# A minibinder for an actinomycete ATP-binding protein

The binder covers a mostly helical surface, where a patch of leucine, valine and proline lies between glutamates and arginines. This surface belongs to an ATP-binding protein from Actinomycetes, and the sequence may represent just one domain.

Target: MTKHLPAPRHSHARGGPLRGGRDGRIDAAGAPELVVVVGLQGAGKSTWVQRHLAATHAVVSKDHWPRARRREARQQRVVAELLAAGRSVVVDNTHPSPEERAPLVAAARAAGLPVRAVWVDTPLEQCLARVEARNATREERARVPLVGVLSARRRFRPPSEDEGFDRVDLVRPGS

Starting binder: MFERFRRLLRSIPSPEISEERIEIGERRAREARERYGADEIDALELFAYIVMRDSGYSPEDRARLISFFEREARRVFLQ

Co-folded model of the target and the binder:
């Protein structure tokens, strides 16, 4: 428990930085950021996001609008609005190619905020097995076609700082 | 179409690959094209994956062979 307040100590702070502030004014999250998750279906992206970021970042995914047309455009608007409102944001989609990541990098730049990639690098065979196991317990309309995992893998390029990310964080779950 | 890929599968040093496994893989690939609009390359990769998974290939060997079949399918269908 870190505190940095000249204020009373009975508000035990959690990792707070330097403050001239008060009891209720702690900026626990620091400066906002955009996180772009990268990984195949079945990689464990959502589990990782929930465990590490969901308490401090607004979670955005195209899966939140399963029936919407133009879900990409809606995602882009929601991300821009959340960043402008001072929220950190994590976007939890596959994002296999630079072209699919570029609009999000541009959104962070337009907001003047840092952007990083979190690459959840689970082997293809494990992704396919997990998707198939989950599909066995799901309604048909909620199933992820295995061919979609293969298509994403075929488009896949490792995320890179050359795309405009300030950092690329590599995650290999289950190793 | 799949006959060329049947011969390719049989040319690989492998566990025994039965006609039943091939037929299941072909059905799944055809469904992917008809139901999900998969292109020919993705469908052939799915075919190869299903057949190899069901025939006892290791996960590592399956990943290598899927990549090989992708390249062969591109050579055949995207010249």
């Amino acid at each position: 428990m870190t505190k940095h307040l000249p204020a009373p100590r009975h508000s035990h702070a959690r990792g707070g930085p330097l403050r001239g502030g008060r009891d209720g004014r702690i900026d626990a999250a620091g400066a906002p950021e955009l996180v772009v998750v990268v990984g195949l279906q079945g990689a464990g992206k959502s589990t990782w996001v929930q465990r590490h970021l969901a308490a401090t970042h607004a979670v955005v995914s195209k899966d939140h609008w399963p029936r919407a047309r133009r879900r990409e455009a809606r995602q882009q608007r929601v991300v821009a609005e959340l960043l402008a409102a001072g929220r950190s944001v994590v976007v939890d989609n596959t994002h296999p190619s630079p072209e699919e990541r570029a609009p999000l990098v541009a959104a962070a730049r337009a907001a003047g905020l840092p952007v990083r990639a979190v690459w959840v690098d689970t082997p293809l065979e494990q992704c396919l097995a997990r998707v198939e196991a989950r599909n066995a317990t799901r309604e048909e309309r909620a199933r992820v076609p295995l061919v979609g995992v293969l298509s994403a893998r075929r488009r896949f390029r490792p995320p890179s700082e050359d795309e405009g990310f300030d950092r690329v964080d590599l995650v290999r779950p289950g190793s | 179409m799949f006959e060329r890929f049947r011969r390719l599968l049989r040319s690989i040093p492998s566990p025994e690959i039965s006609e039943e496994r091939i037929e299941i893989g072909e059905r799944r690939a055809r469904e992917a094209r008809e139901r999900y609009g998969a292109d020919e390359i993705d469908a052939l990769e799915l075919f190869a994956y299903i057949v190899m998974r069901d025939s006892g290939y290791s996960p590592e060997d399956r990943a290598r062979l899927i990549s090989f079949f992708e390249r062969e399918a591109r050579r055949v269908f995207l010249q």

All structures and effects here come from computer prediction, and real binding may differ. Every swap is in the 79-residue binder, while residues numbered above 100 belong to the target. Each variant is built from and compared with the incumbent, the best design so far.

## The nonpolar patch and its edges

With A32V and A38V, would the binder hold the target more firmly?

Prediction: No, far less firmly. A32 in helix 2 and A38 in the following loop both rest against the target's V147. With valines there, no reliable bound structure emerges. Branched side chains may crowd a spot that suits a methyl group, though either swap could be responsible.

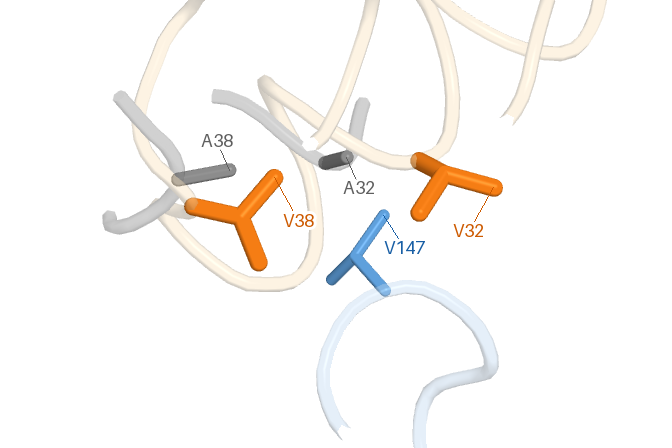
A32V and A38V beside V147, with old side chains in gray, new ones in orange and target residues in blue. Dashes in these pictures mark polar contacts in a single prediction; the text counts only contacts that most of the models share.

True or false: Y49L with P59R would impair recognition of the target.

Prediction: True, recognition suffers. Y49 in helix 3 lies against the target's E125 and L128, while P59 in helix 4 only grazes E125. The variant's placement is uncertain. Leucine may lack the reach of the tyrosine ring, and an arginine near E125 evidently does not rescue the pair.

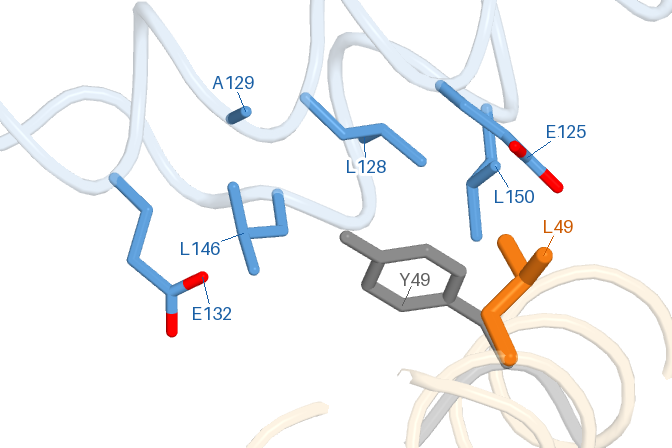
Y49L among target residues including E125, L128 and E132.

Is E45R with P59L positive, negative or null for affinity?

Prediction: Negative, most likely. E45 in helix 3 touches the target's L150, near R153 and R154, and P59 sits at the edge of E125. The new contacts cannot be read with confidence, but arginine at 45 may be repelled by those target arginines.

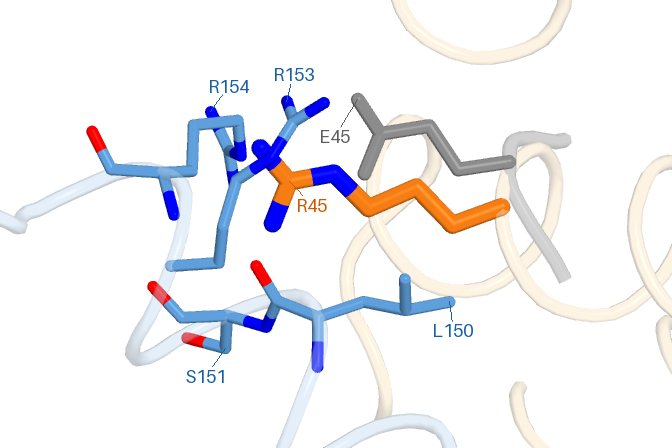
E45R near L150, R153 and R154, with the variant laid onto the earlier design's pose.

## The charged rim

If only R53Y and R74E differed from the incumbent, would binding stay the same?

Prediction: No, it falls sharply. R53 in helix 3 forms a salt bridge with the target's E132, while R74 in helix 4 sits against the like-charged R154. The variant finds no convincing position. Tyrosine cannot supply the charge that E132 pairs with, which is one possible cause.

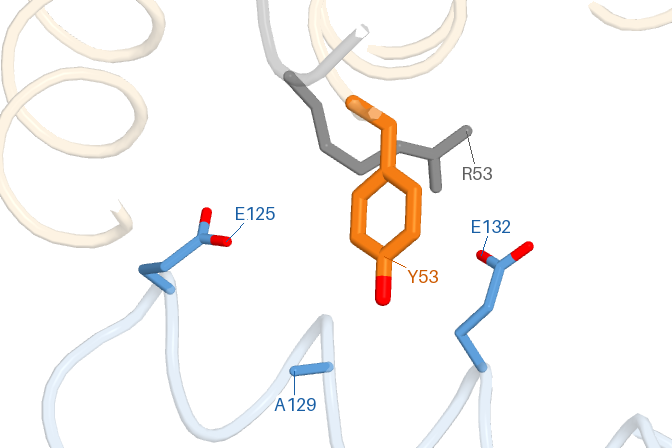
R53Y near the target's E125, A129 and E132.

Would A38K, E45M, R62E and E70R strengthen the grip?

Prediction: No, they weaken it greatly. In the incumbent, A38 meets V147 and E45 meets L150, while helix 4 makes salt bridges from R62 to E125 and from E70 to R154. No trustworthy complex results. Both charge reversals would turn attraction into repulsion, and lysine may crowd V147, but these effects cannot be separated.

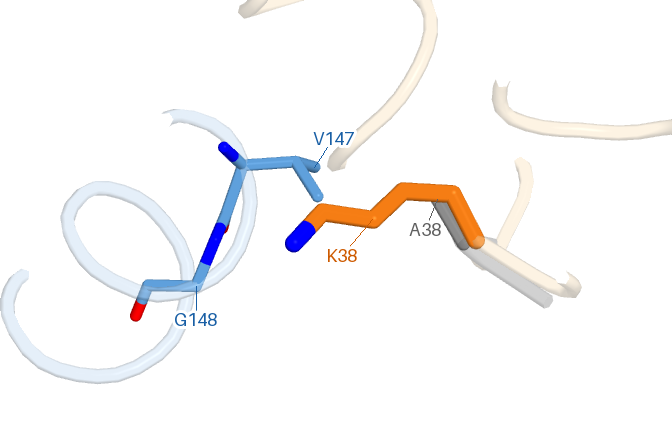
A38K beside V147 and G148, with the variant superimposed on the earlier design's pose.

Given R74E and L78G, would the binder hold on more firmly?

Prediction: Yes, more firmly. R74 presses against the target's R154, whereas E74 only brushes it. Position 78, near the binder's end, has no lasting target contact either way. Relief of charge repulsion is the likely benefit, although L78G may contribute. The result also points to R53Y as the trouble in the earlier variant containing R74E. Both swaps enter the incumbent.

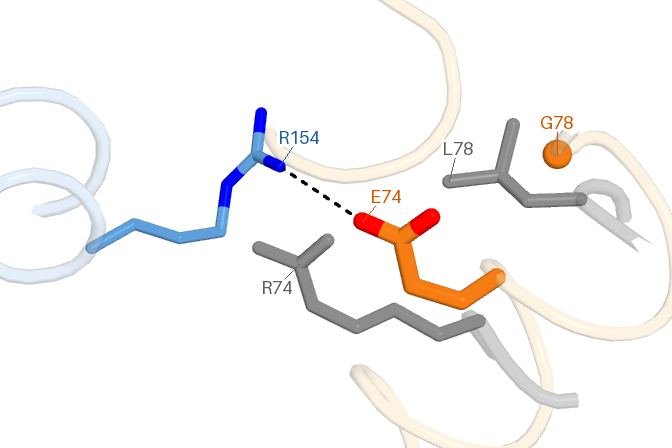
R74E and L78G, shown with the target's R154.

## The face from L124 to R154

True or false: A38F, I41W, L46Y and I66Y together would impair recognition.

Prediction: True, and severely. A38 contacts V147, and in helix 3, I41 contacts R154 and L46 contacts L146 and L150. I66 in helix 4 has no steady partner. With aromatic rings at these positions, the binder cannot be placed reliably, perhaps because they overfill the interface.

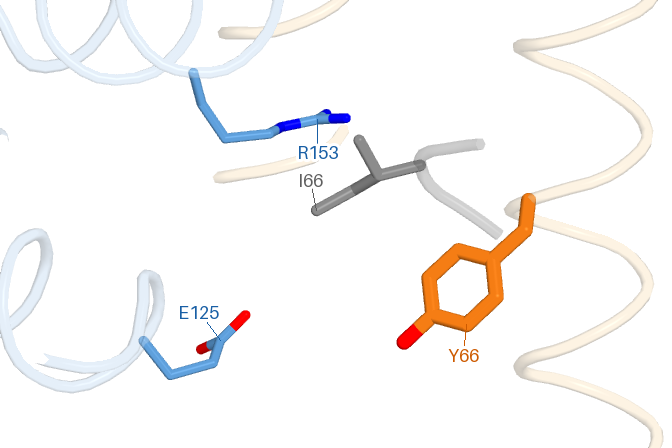
I66Y near E125 and R153, with the variant overlaid on the earlier design's pose.

How do I24R, E45L, P59L and I66R rate for affinity: positive, negative or null?

Prediction: Positive, most likely. L45 gives up the glutamate's salt bridge to R153 but offers L150 a nonpolar partner. L59 settles against E125, which proline hardly reached. R66 gains contact with L124 and a salt bridge to E125, despite lying near the positive R153. Position 24 in helix 2 stays out of steady contact, and the binder's D42 now also leans on R154.

The added packing and charge pairing plausibly explain the gain, but no single swap can claim it. All four are carried forward. Since P59L is tolerated here, E45R looks the likelier liability in their earlier pairing.

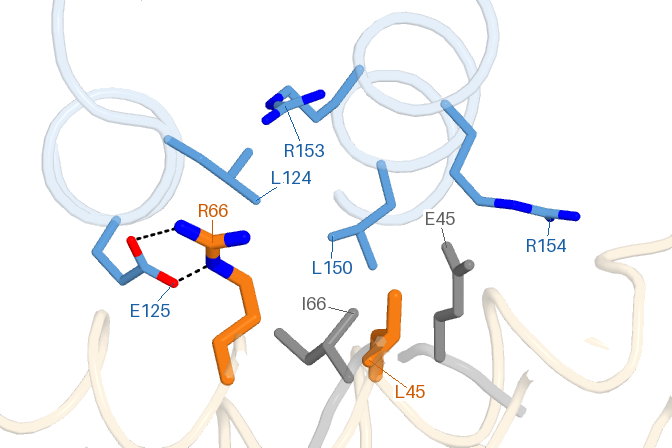
E45L and I66R with the target's L124, E125, L150, R153 and R154.

With L45V and R62Y as the only differences, would binding be unchanged?

Prediction: No, it decreases. Position 45 still touches L150 and position 62 still touches E125, so the contacts do not explain the loss. Valine's shorter reach and lower preference for helices may matter, as may the lost positive charge near E125.

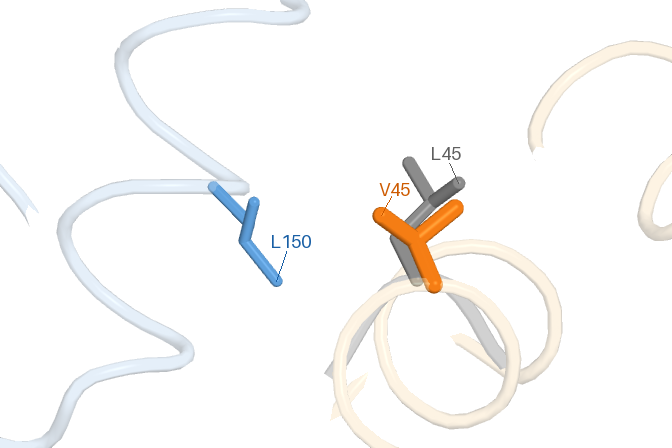
L45V beside the target's L150.

Would A38I with A63Y tighten the grip?

Prediction: No, it loosens greatly. A38 nestles against V147, and A63 in helix 4 just reaches E125. The variant has no dependable bound arrangement. Either larger side chain could push the proteins apart. Every enlargement at 38 so far accompanies a large loss, though always alongside other swaps.

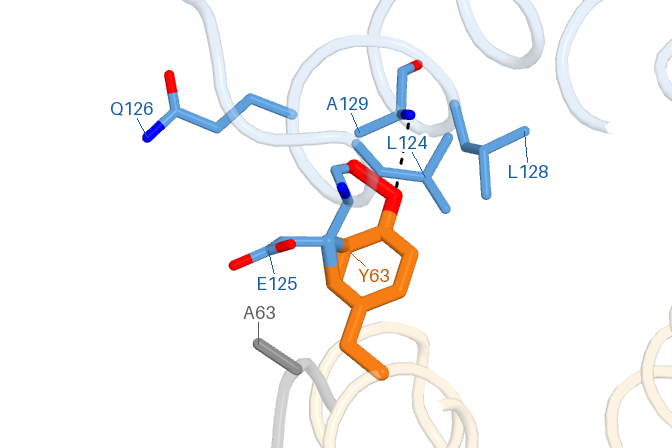
A63Y near target residues including L124, E125 and Q126.

Would the binder hold more firmly if it carried L46F and R53M?

Prediction: No, less firmly. F46 keeps the leucine's current contacts with L146 and V147 and adds L150. M53 still touches E132 but cannot form the salt bridge. Elsewhere, D42 gains a hydrogen bond to S151 and L59 reaches A129, while L45 loses L150 and Y49 loses its hydrogen bond to E132. The extra packing apparently fails to repay these losses, especially around E132.

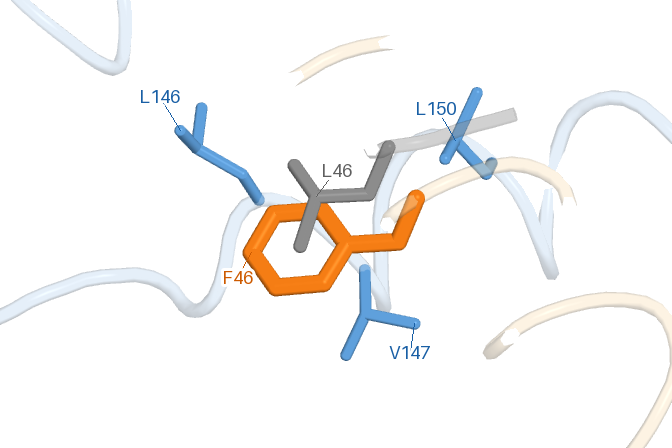
L46F against the target's L146, V147 and L150.

True or false: S58T with R62M would impair recognition.

Prediction: False, recognition improves. Loop position 58 has no steady target contact before or after. M62 only skims E125, where arginine rested against it, and D42 loses its packing against R154. The contacts leave the gain unexplained, but they suggest that charge at 62 is dispensable with R66 pairing with E125. Both swaps join the incumbent.

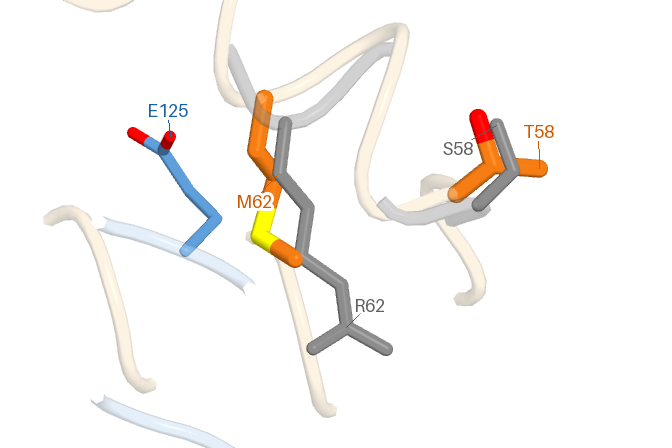
R62M and S58T, shown with the target's E125.

## Around V147, E132 and the salt bridges

Are R35N, D42Q, Y49F and R66K together positive, negative or null for affinity?

Prediction: Strongly negative, most likely. R35 in helix 2 pairs with E140. D42 in helix 3 pairs with R154 and touches V147, L150 and S151. Y49 hydrogen-bonds to E132, and R66 pairs with E125. The variant's binding position is unresolved. Only lysine keeps the original charge, and phenylalanine lacks the hydroxyl, so several polar links are probably lost together.

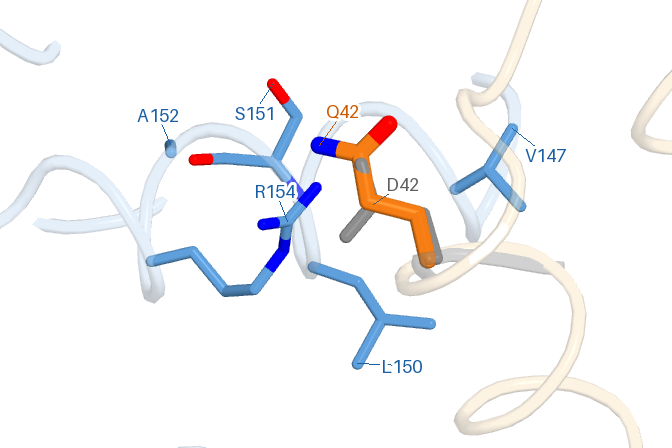
D42Q near V147, L150, S151 and R154, with the variant laid onto the earlier design's pose.

If A32G, D42P, Y49V and R53I were the only changes, would binding hold steady?

Prediction: No, it drops steeply. The original residues cover V147 and L128 and make polar links to R154 and E132. No credible complex is found for the variant. The replacements cannot make those side-chain bonds, and glycine and proline may also destabilize their helices.

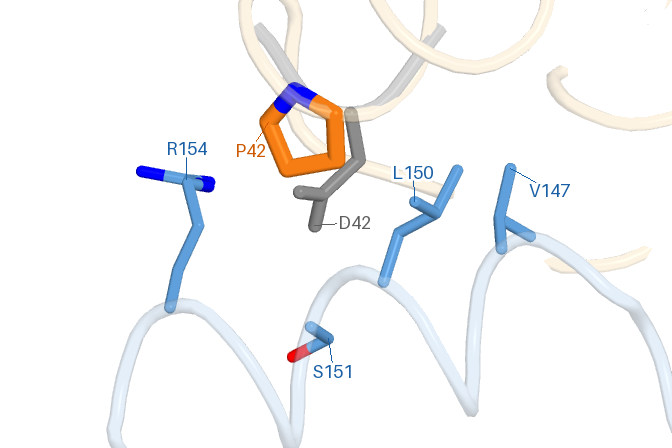
D42P near V147, L150, S151 and R154, with the variant superimposed on the earlier design's pose.

Would S11E with R53K strengthen the grip?

Prediction: No, it weakens it. Position 11 in helix 1 makes no steady target contact either way, and K53 keeps the salt bridge to E132. R66 gains packing against E125, while D42 loses contact with V147. Arginine's broader charged group may suit E132 better, but the contacts give no clear cause, and S11E could act indirectly.

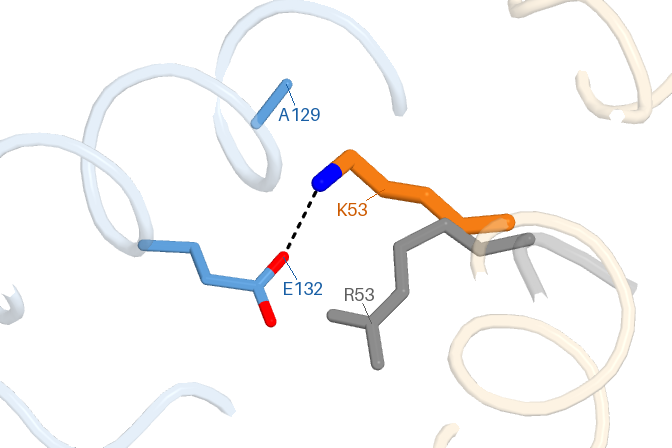
R53K beside the target's A129 and E132.

## The whole interface

The best design carries I24R, E45L, S58T, P59L, R62M, I66R, R74E and L78G. It is predicted to bind far better than the starting binder, with a confidently modelled interface.

Final binder: MFERFRRLLRSIPSPEISEERIERGERRAREARERYGADEIDALLLFAYIVMRDSGYTLEDMARLRSFFEREAERVFGQ

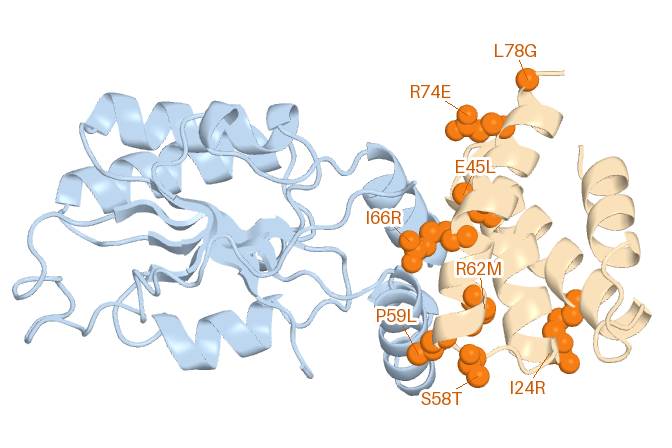
The final complex, with the target in pale blue, the binder in pale orange and side chains that differ from the start as orange spheres.

What does this target want from a binder? The predictions favor a close-fitting nonpolar center: small alanines at binder positions 32 and 38 against V147, leucines at 45 and 46 against L150 and L146, and Y36 over P145. Y49 both covers L128 and hydrogen-bonds to E132, while L59 rests against E125 and Q126.

Around that center, they favor complementary charges: R28 and R53 for the target's E132, R35 for E140, R66 for E125, and D39 and D42 for R154, which I41 also touches. They disfavor extra bulk near V147, positive residues at 45, 70 or 74 near the target's arginines, and replacement of Y49 or R53. Because the swaps always come in groups, each single-position preference remains an inference.